A minibinder for a Providencia fimbrial protein

The starting design is an 88-residue minibinder that lays its long first strand between strands of its target, a fimbrial protein from Providencia, while its helices and loops rest alongside. Every structure and outcome here is computed, and no measurement of affinity stands behind any of them.

Target sequence: MNGEIVDTACAIDIGSRDQTINMGVLPTSYIREVGKGPIKEFNIKLVDCRWEKYSKDNNEWNSLEVTFDGPSEGNFFTLSGEAKGVQLALHDISGYSITPGKPLPALGITPGTMMLKYQMQLVTNYHPIKSGNYQTLLRFKVDYY

Starting binder: GKSQYGEIIVKFPVEDDNGKISKKTLLEFYESAEKEKERREKVLKEDPTEDAKKFSKEQNEPYEIILKLVEKMKKNPGSDTVDVRLNQ

Predicted starting complex, target first:
Amino acid sequence: MNGEIVDTACAIDIGSRDQTINMGVLPTSYIREVGKGPIKEFNIKLVDCRWEKYSKDNNEWNSLEVTFDGPSEGNFFTLSGEAKGVQLALHDISGYSITPGKPLPALGITPGTMMLKYQMQLVTNYHPIKSGNYQTLLRFKVDYY
Amino acid sequence: GKSQYGEIIVKFPVEDDNGKISKKTLLEFYESAEKEKERREKVLKEDPTEDAKKFSKEQNEPYEIILKLVEKMKKNPGSDTVDVRLNQ
């Protein structure tokens, strides 16, 4: 139980607040030939969502925006460790590209539980791919309006 | 407006041009993946919905592959690398 009092329409489920996503062993020959790797889906679960639009400025109470940020170069997230030759692309489930630091289009809030679904995919930057352990840390922000 | 934050660590091993990964890389990745598997199992016990079960299964698949690679590594103790191909 979190002791924080929050003034937000939803709470981020504890299982979504800190995730590690294992993309599996990267098949370098496939990425080199196709330019991108397999798509990996992930989600952010919001719970205890409430919709308060009974009598006043209810438009501010029924939407949210998600922003992803982290080490980046242009429209792609960069990797650290031994990383060379690939970067990380994010999309929402509709295929809308996620630009690091830029809010995604606002979503209407559904009372109860919301499951926000996203995709990530490795892309080549056409530099040589080096073997090793690749990693990055992404942060996400949910703003309520 | 008000904001809430979360974090996502993305980690994975990258094979070399011969389809191999080093023993060191494999073991580092395995340790990280095992910790995340344990975390997801705890979350699933508190939220045993079908969506949570499906998500947990999908997140665990790469760990299962890594376990097989670790076993393959153990069967070839004289090598510093492991061939990532598990099926023929």
């Amino acid at each position: 139980m979190n002791g924080e009092i929050v003034d937000t329409a939803c709470a981020i489920d504890i299982g979504s607040r800190d995730q590690t996503i294992n993309m599996g062993v990267l098949p370098t020959s496939y990425i080199r030939e196709v330019g991108k790797g397999p798509i990996k889906e992930f989600n952010i679960k919001l719970v205890d969502c409430r919709w308060e639009k009974y009598s006043k400025d209810n438009n501010e109470w029924n939407s949210l925006e998600v922003t992803f940020d982290g080490p980046s170069e242009g429209n792609f997230f960069t990797l650290s460790g031994e990383a060379k030759g690939v970067q990380l692309a994010l999309h929402d489930i509709s295929g809308y590209s996620i630009t690091p630091g830029k809010p995604l289009p606002a979503l209407g809030i559904t009372p109860g539980t919301m499951m926000l679904k996203y995709q990530m995919q490795l892309v080549t930057n056409y530099h040589p791919i080096k073997s090793g352990n690749y990693q990055t840390l992404l942060r996400f922000k949910v703003d309520y309006y | 407006g008000k904001s809430q934050y979360g974090e996502i660590i993305v980690k994975f091993p990258v094979e070399d041009d011969n389809g191999k990964i080093s023993k060191k890389t494999l073991l580092e990745f395995y340790e990280s993946a095992e910790k995340e598997k344990e975390r997801r199992e705890k979350v699933l016990k508190e939220d045993p919905t079908e969506d949570a079960k499906k998500f947990s299964k999908e997140q665990n698949e790469p760990y299962e592959i890594i376990l097989k690679l670790v076993e393959k590594m153990k069967k070839n103790p004289g090598s510093d690398t492991v061939d990532v191909r598990l099926n023929q």

The binder's first strand, from Lys2 to Val14, forms backbone hydrogen bonds with the target's Arg17 to Leu26 on one side and Gly132 to Tyr144 on the other. The binder's Ile8, Val10 and Phe12 face largely hydrophobic target residues. Each design below makes substitutions in the running best, which is at first this starting binder.

Does predicted binding rise with Glu7Asp, which shortens a strand residue lying against the target's Leu137 and near its negatively charged Asp18? No, it stays flat, and the running best is unchanged. Asp7 keeps the backbone hydrogen bonds to the target's Arg17 and Gln19, the Leu137 contact and the nearby like charge, so the target probably sees little difference.

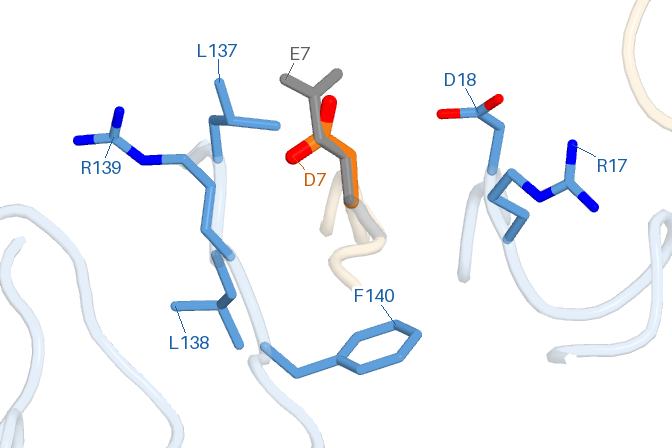
Glu7Asp near the target's Asp18, Leu137 and Arg139, with the old side chain gray, the new one orange and target residues blue. These views use one predicted model apiece and draw its polar contacts as dashes; only those that persist from model to model count as bonds in the text.

Does Phe55His, in the second helix where the phenyl ring rests on the target's Asn43, hurt modelled binding? No, it is essentially unchanged, and Phe55 stays. The histidine hydrogen-bonds to that same asparagine, apparently an even trade of a nonpolar contact for a polar one.

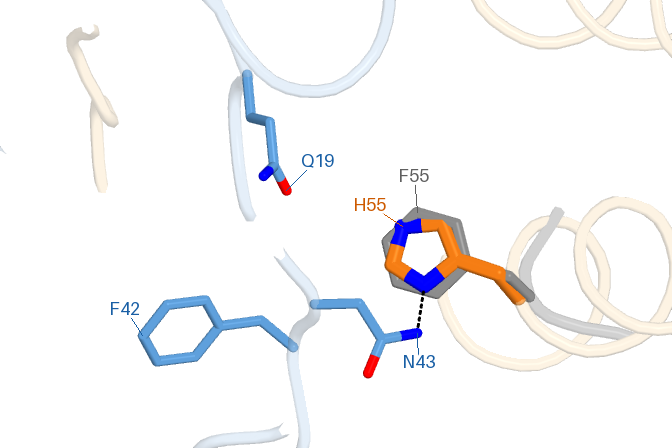
Phe55His with the target's Gln19, Phe42 and Asn43.

What do Ile9Gln and Val14Ile together do to predicted affinity, given that Ile9 touches the target's Thr20 and Val14 its Leu26, Ser131 and Tyr134? They have no discernible effect, and neither is kept. Gln9 additionally reaches the target's Leu137, while Ile14 exchanges Leu26 for Thr28 and Ile129. Both keep their backbone hydrogen bonds, which may be why the pair is tolerated.

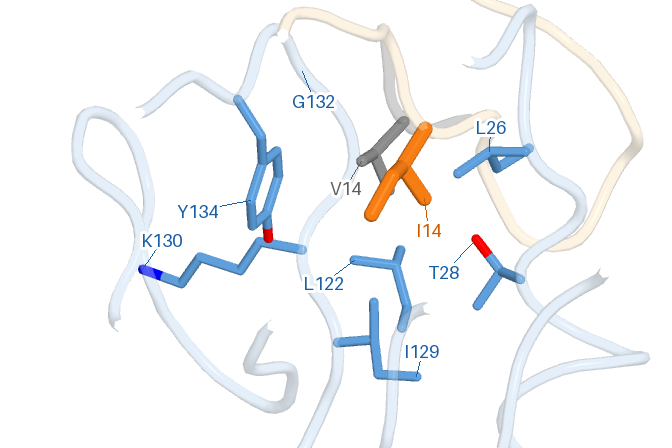
Val14Ile among the target's Leu26, Thr28, Ile129 and Tyr134.

Which direction does computed binding move with Phe12Leu, where the ring sits among the target's Met23, Leu26, Leu79, Leu122 and Tyr134? Sharply downward, and the substitution is discarded. The complex can no longer be placed with confidence, so there are no reliable new contacts to explain the drop. Leucine is hydrophobic too, which suggests that this property alone is not enough here.

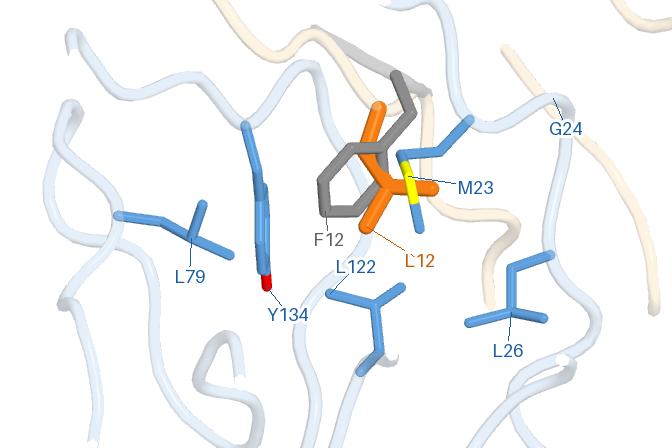
Phe12Leu with the target's Met23, Leu26, Leu79, Leu122 and Tyr134.

Glu58, in the binder's second helix, only grazes the target's Lys40, so which is expected to bind more tightly, the Glu58Ser variant or the running best? Neither; they look equivalent, and Glu58 remains. Ser58 makes a hydrogen bond involving backbone with Lys40, and the binder's Glu7 gains a salt bridge to the target's Arg139, while Phe55 leaves the target's Asn43. These changes seem to balance or to matter little.

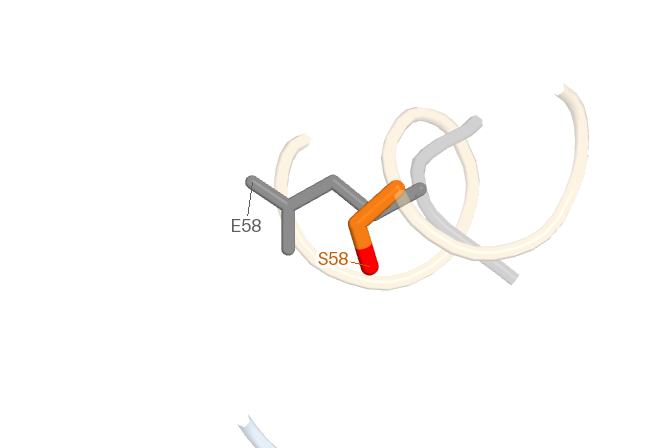
Glu58Ser, with no target residue near enough to be drawn.

Is it true that Glu7Leu, which removes the charge beside the target's Asp18 and Leu137, changes predicted binding very little? It is true, and the leucine is not adopted. Leu7 holds the same backbone bonds and lies against the target's Leu137 and Arg139. Relieving the like-charge pairing brings no net gain, suggesting that it costs little.

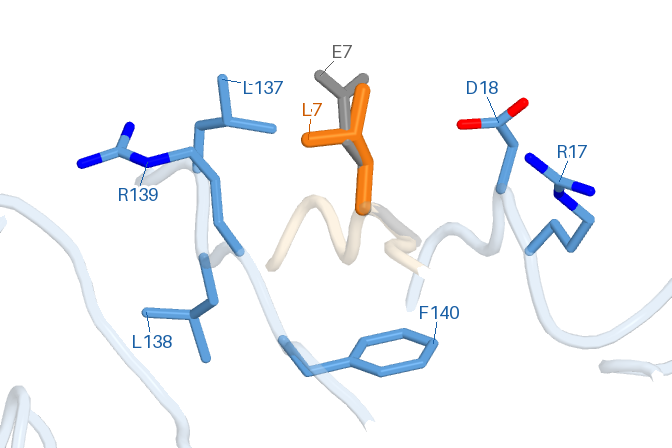
Glu7Leu beside the target's Asp18, Leu137 and Arg139.

Does modelled binding rise after Ile9Val, which trims the side chain touching the target's Thr20? No, it holds level, and Ile9 stays. Valine keeps that contact and the backbone bonds to the target's Gln19 and Ile21. Both residues are beta-branched and suit a strand, and the extra methyl group appears dispensable.

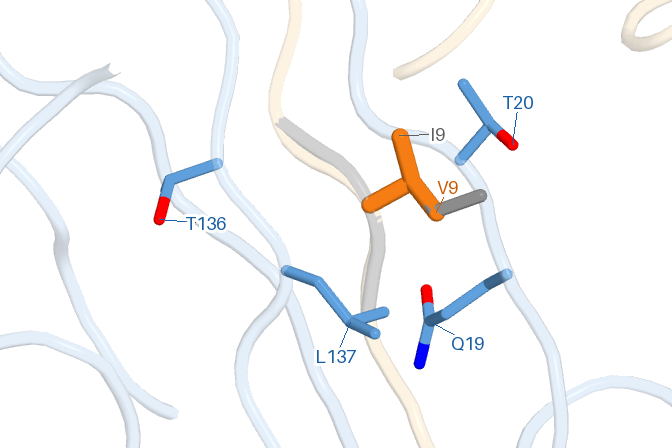
Ile9Val with the target's Gln19, Thr20 and Leu137.

Is Glu36Ala predicted to hurt binding, when this first-helix glutamate touches the target's Thr20 and hydrogen-bonds to its backbone? Yes, it hurts, and it is dropped. Alanine still touches Thr20 but has no side-chain group to make the bond, a likely source of the loss. The binder's Glu58 also comes near a like charge, the target's Glu41.

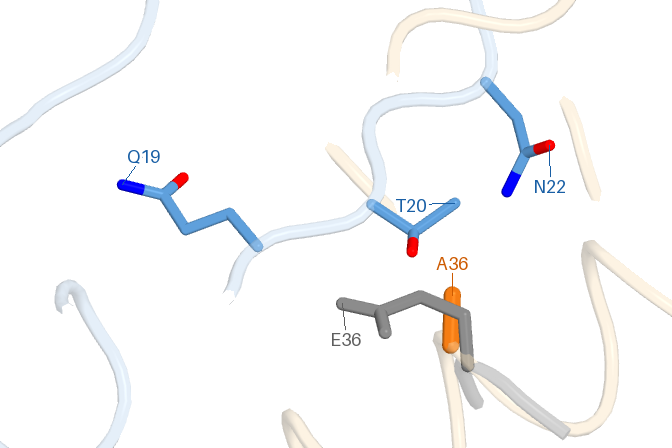
Glu36Ala beside the target's Gln19, Thr20 and Asn22.

How does computed affinity respond to Glu15Leu, in the loop after the first strand, where the glutamate touches the target's Thr28 and bonds to its backbone? Affinity decreases, so Glu15 is retained. Leucine settles against the target's Val25, Leu26 and Pro27, and the binder's Val14 loses touch with that Leu26. The new nonpolar contacts apparently fail to make up for the hydrogen bond.

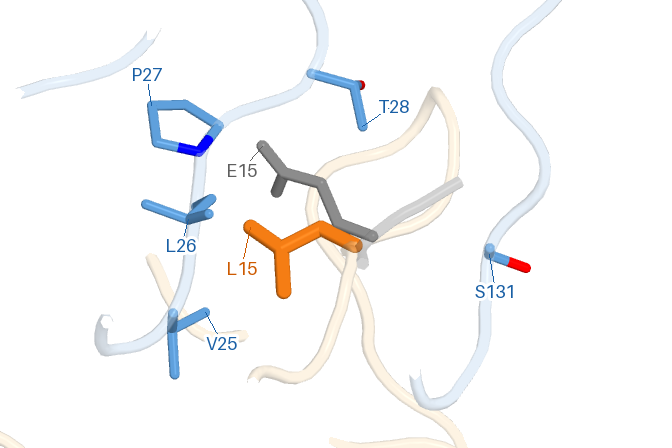
Glu15Leu near the target's Val25, Leu26, Pro27 and Thr28.

Which way does predicted binding go with Asp47Lys, a charge reversal at a loop residue that forms a salt bridge with the target's Lys45? Downward, and the running best stands. Lys47 finds no lasting partner on the target, and the binder's Phe55 loses the target's Asn43. Replacing an attraction with a potential repulsion is the probable cause.

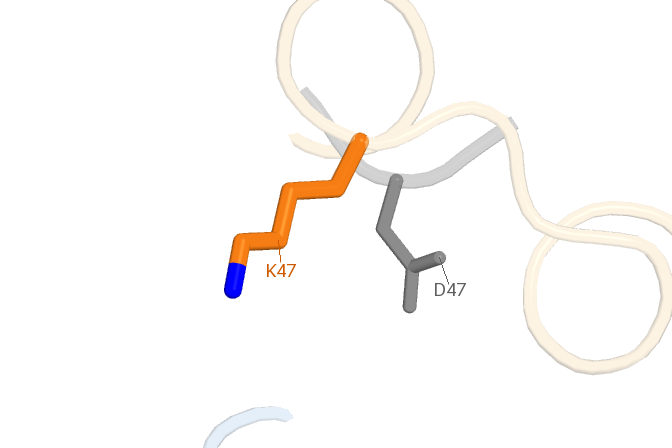
Asp47Lys, with the old binder laid onto the new pose and no target residue close enough to draw.

Which is modelled to bind more tightly, the running best with its Phe55 on the target's Asn43, or the Phe55Lys variant? Neither has the edge, and the lysine is not carried forward. The pose shifts, leaving Lys55 just brushing the target's Gly95 and Tyr96. As with histidine, losing the phenyl ring seems to cost little.

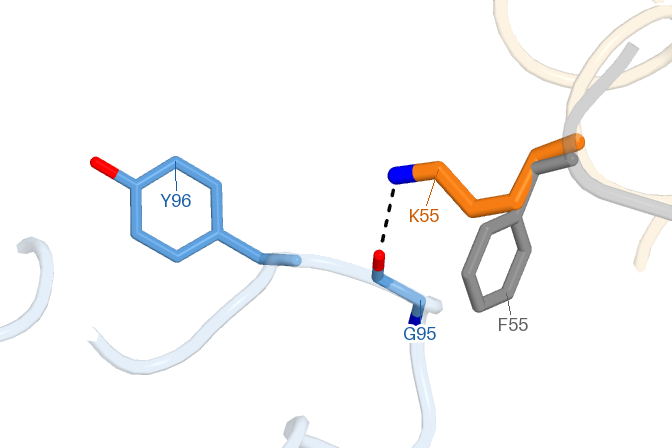
Phe55Lys near the target's Gly95 and Tyr96, with the old binder laid onto the new pose.

The binder's Lys2 touches the target's Asp7 and Thr8 and pairs with the backbone of its Tyr144, while the binder's Glu7 lies by the target's Asp18 and Leu137. Do Lys2Met and Glu7Asp together leave predicted binding about where it is? They do not; binding improves, and this design becomes the running best. Met2 retains only the Thr8 contact, and the new aspartate forms a salt bridge with the target's Arg139, clear of Asp18 in this model. Glu7Asp alone makes no difference, so the gain presumably needs Met2, by itself or in combination, although its contacts do not show why.

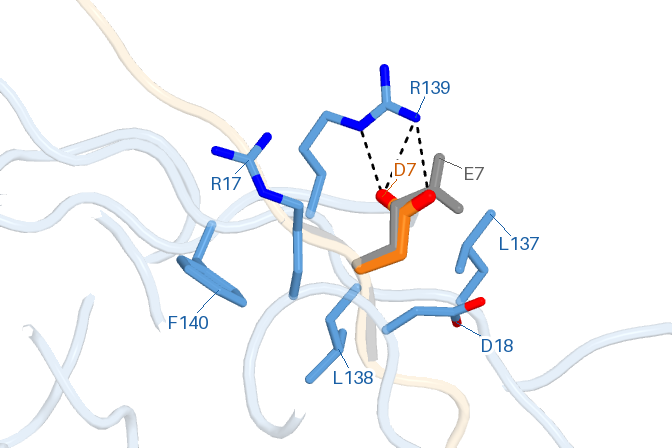
Glu7Asp with the target's Asp18, Leu137 and Arg139.

Does computed binding rise with Arg85Leu, at a loop position that has no consistent contact with the target? No, it falls, and Arg85 stays. Leucine makes no consistent contact either, so the interface offers no explanation. An effect on the binder's own fold is possible.

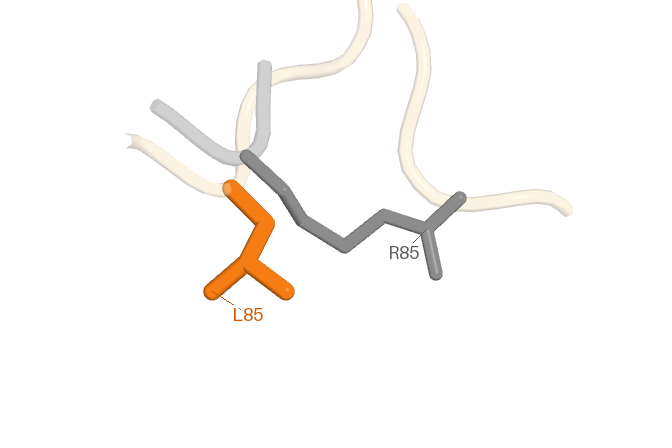
Arg85Leu, with no target residue within drawing range.

Do Met2Val and Glu15Gln together hurt predicted binding, with Met2 on the target's Thr8 and Glu15 lying along its Leu26 to Thr28, bonded to the Thr28 backbone? Yes, severely, and both are discarded. Val2 touches the target's Val6 and Thr8. Gln15 moves its hydrogen bond to the backbone of the target's Leu26, which the binder's Val14 no longer touches. Those shifts echo Glu15Leu, but the blame cannot be assigned to either substitution alone.

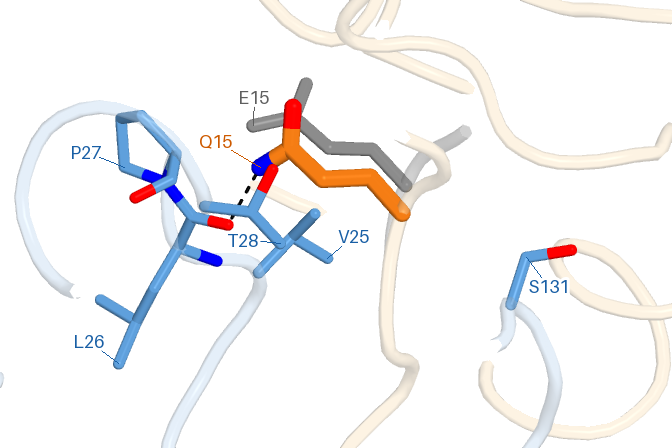
Glu15Gln beside the target's Val25, Leu26, Pro27 and Thr28.

What is the effect on modelled affinity of Val84Met, at a loop residue resting on the target's Val25? Affinity decreases greatly, and Val84 is kept. Methionine still touches Val25, but the binder's Pro13 loses that contact and its Glu15 loses the bond to the target's Thr28. The longer side chain may crowd this end of the strand.

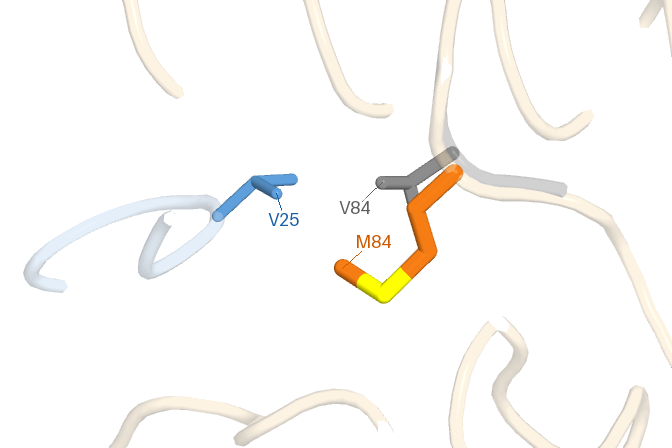
Val84Met with the target's Val25.

Where does predicted binding go with Val14Ser and Phe29Ser, given that Val14 meets the target's Leu26, Ser131 and Tyr134, and Phe29 its Asn22? Downward, and the pair is set aside. Ser14 has only a hydrogen bond to the backbone of the target's Gly132, while Ser29 touches the target's Gly24 and Val25 and bonds to the latter's backbone. Lost hydrophobic bulk is a plausible cause, though the two effects cannot be separated.

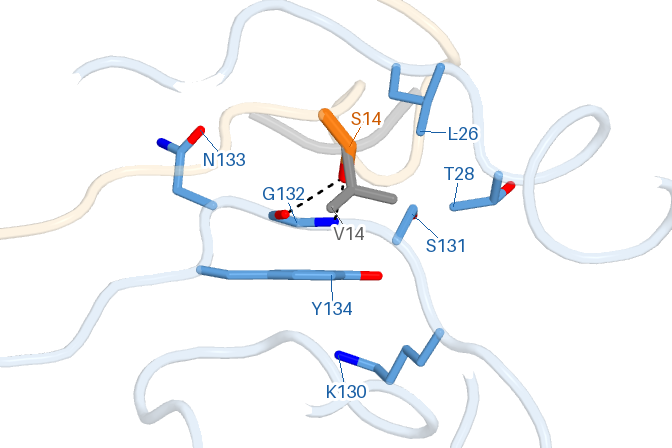
Val14Ser with the target's Leu26, Ser131, Gly132 and Tyr134.

In the running best, Phe55 lies against the target's Phe42 and Asn43; is that design or its Phe55Arg variant expected to bind more tightly? The Phe55Arg variant, which becomes the running best. The pose shifts, bringing Arg55 against the target's His91 and Gly95, and the strand adds contacts from Ile8 to the target's Gln19 and from Val10 to its Leu138. Lysine gives no gain in the earlier background, so arginine's reach and flat guanidinium group may matter more than charge alone.

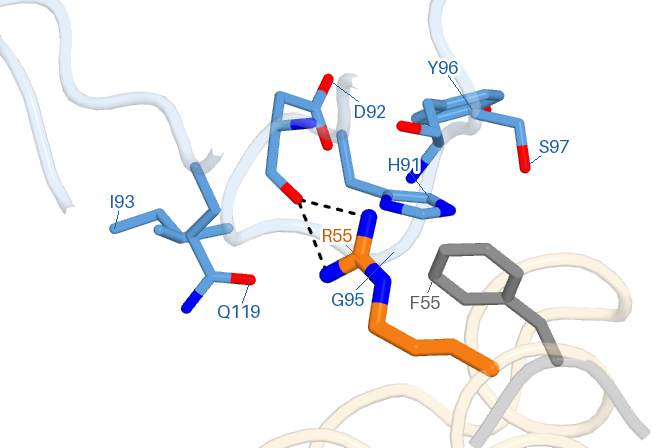
Phe55Arg near the target's His91, Gly95 and Ser97, with the old binder laid onto the new pose.

Is it true that Pro13Ala, where the proline ring lies on the target's Gly24 and Val25, changes computed binding very little? No; binding deteriorates steeply, and Pro13 remains. Alanine makes backbone hydrogen bonds with the target's Gly24 and Leu26, but the ring's contacts vanish and the pose shifts. Proline's packing and rigidity probably count for more than the added bond.

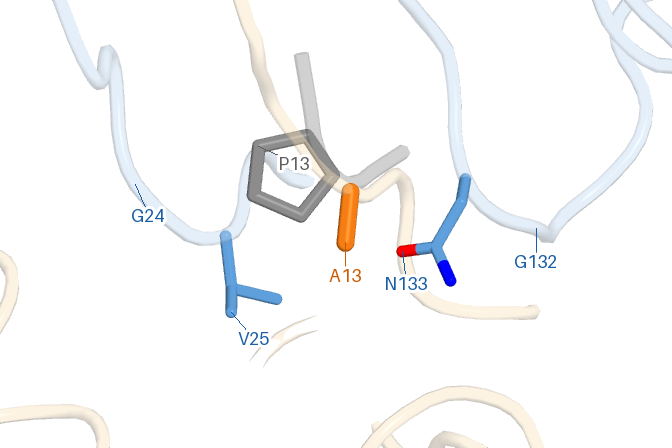
Pro13Ala beside the target's Gly24, Val25 and Gly132.

Does predicted binding rise with Phe12Val, which shrinks a side chain surrounded by the target's Met23, Leu26, Leu79, Leu88, Leu122 and Tyr134? Yes, it rises, and this design becomes the running best. Valine keeps Leu79, Leu122 and the pairing with Tyr134, while the binder's Val10 regains the target's Leu88 and its Asp17 bonds to the backbone of the target's Tyr30. A compact, beta-branched residue may seat the strand better. That could also distinguish valine from leucine, though Phe12Leu belongs to a different background, and the contacts alone do not explain the contrast.

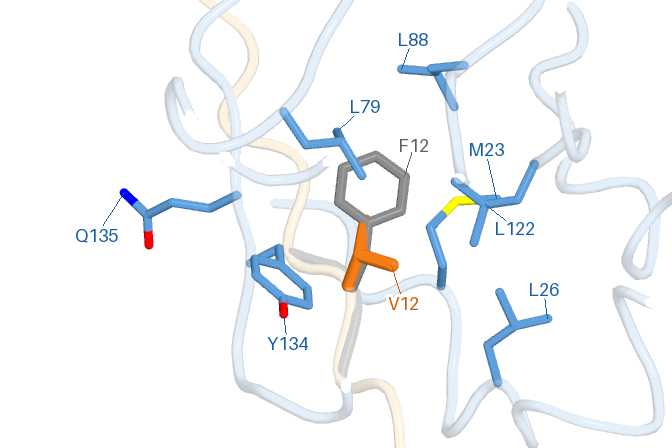
Phe12Val among the target's Leu79, Leu88, Leu122 and Tyr134.

Which design is best overall? The one carrying Lys2Met, Glu7Asp, Phe12Val and Phe55Arg, predicted to bind far better than the start, with a confidently modelled interface.

Final binder: GMSQYGDIIVKVPVEDDNGKISKKTLLEFYESAEKEKERREKVLKEDPTEDAKKRSKEQNEPYEIILKLVEKMKKNPGSDTVDVRLNQ

Its first strand occupies the same groove, but its helices now meet the target around Tyr30 to Ile39, His91 to Ser97, and Gln119. The binder's Arg55 hydrogen-bonds to the target's Ser97, despite the like charge of the target's Lys36 nearby.

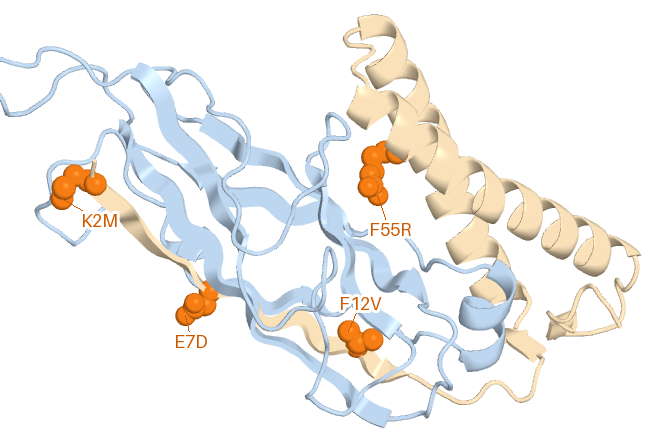
The whole final complex, with the target pale blue, the binder pale orange and the side chains that differ from the start as orange spheres.

What, then, does this target want from a binder? The predictions favor a strand that is backbone-bonded along both edges and presents hydrophobic side chains at alternate positions: Ile8 toward the target's Ile21, Phe42 and Phe140, Val10 toward its Met23, Leu88 and Met120, Val12 toward its Leu79, Leu122 and Tyr134, and Val14 toward its Leu26 and Tyr134. Binder positions 8 and 10 are never varied, so their role is inferred from contacts. Positions 7 and 9 are more forgiving, although aspartate at 7, which can pair with the target's Arg139, is favored together with Met2.

Around the strand's end, the predictions favor Pro13, Glu15 and a compact Val84, and in the second helix they favor arginine at 55. Glu36 and Asp47 are worth keeping on the evidence of the starting pose, as is Arg85 for reasons the contacts do not reveal. The predictions argue against leucine at 12, alanine at 13, methionine at 84, serines at both 14 and 29, and Val2 with Gln15, as well as against giving up the polar side chains at 15 and 36 or reversing the charge at 47.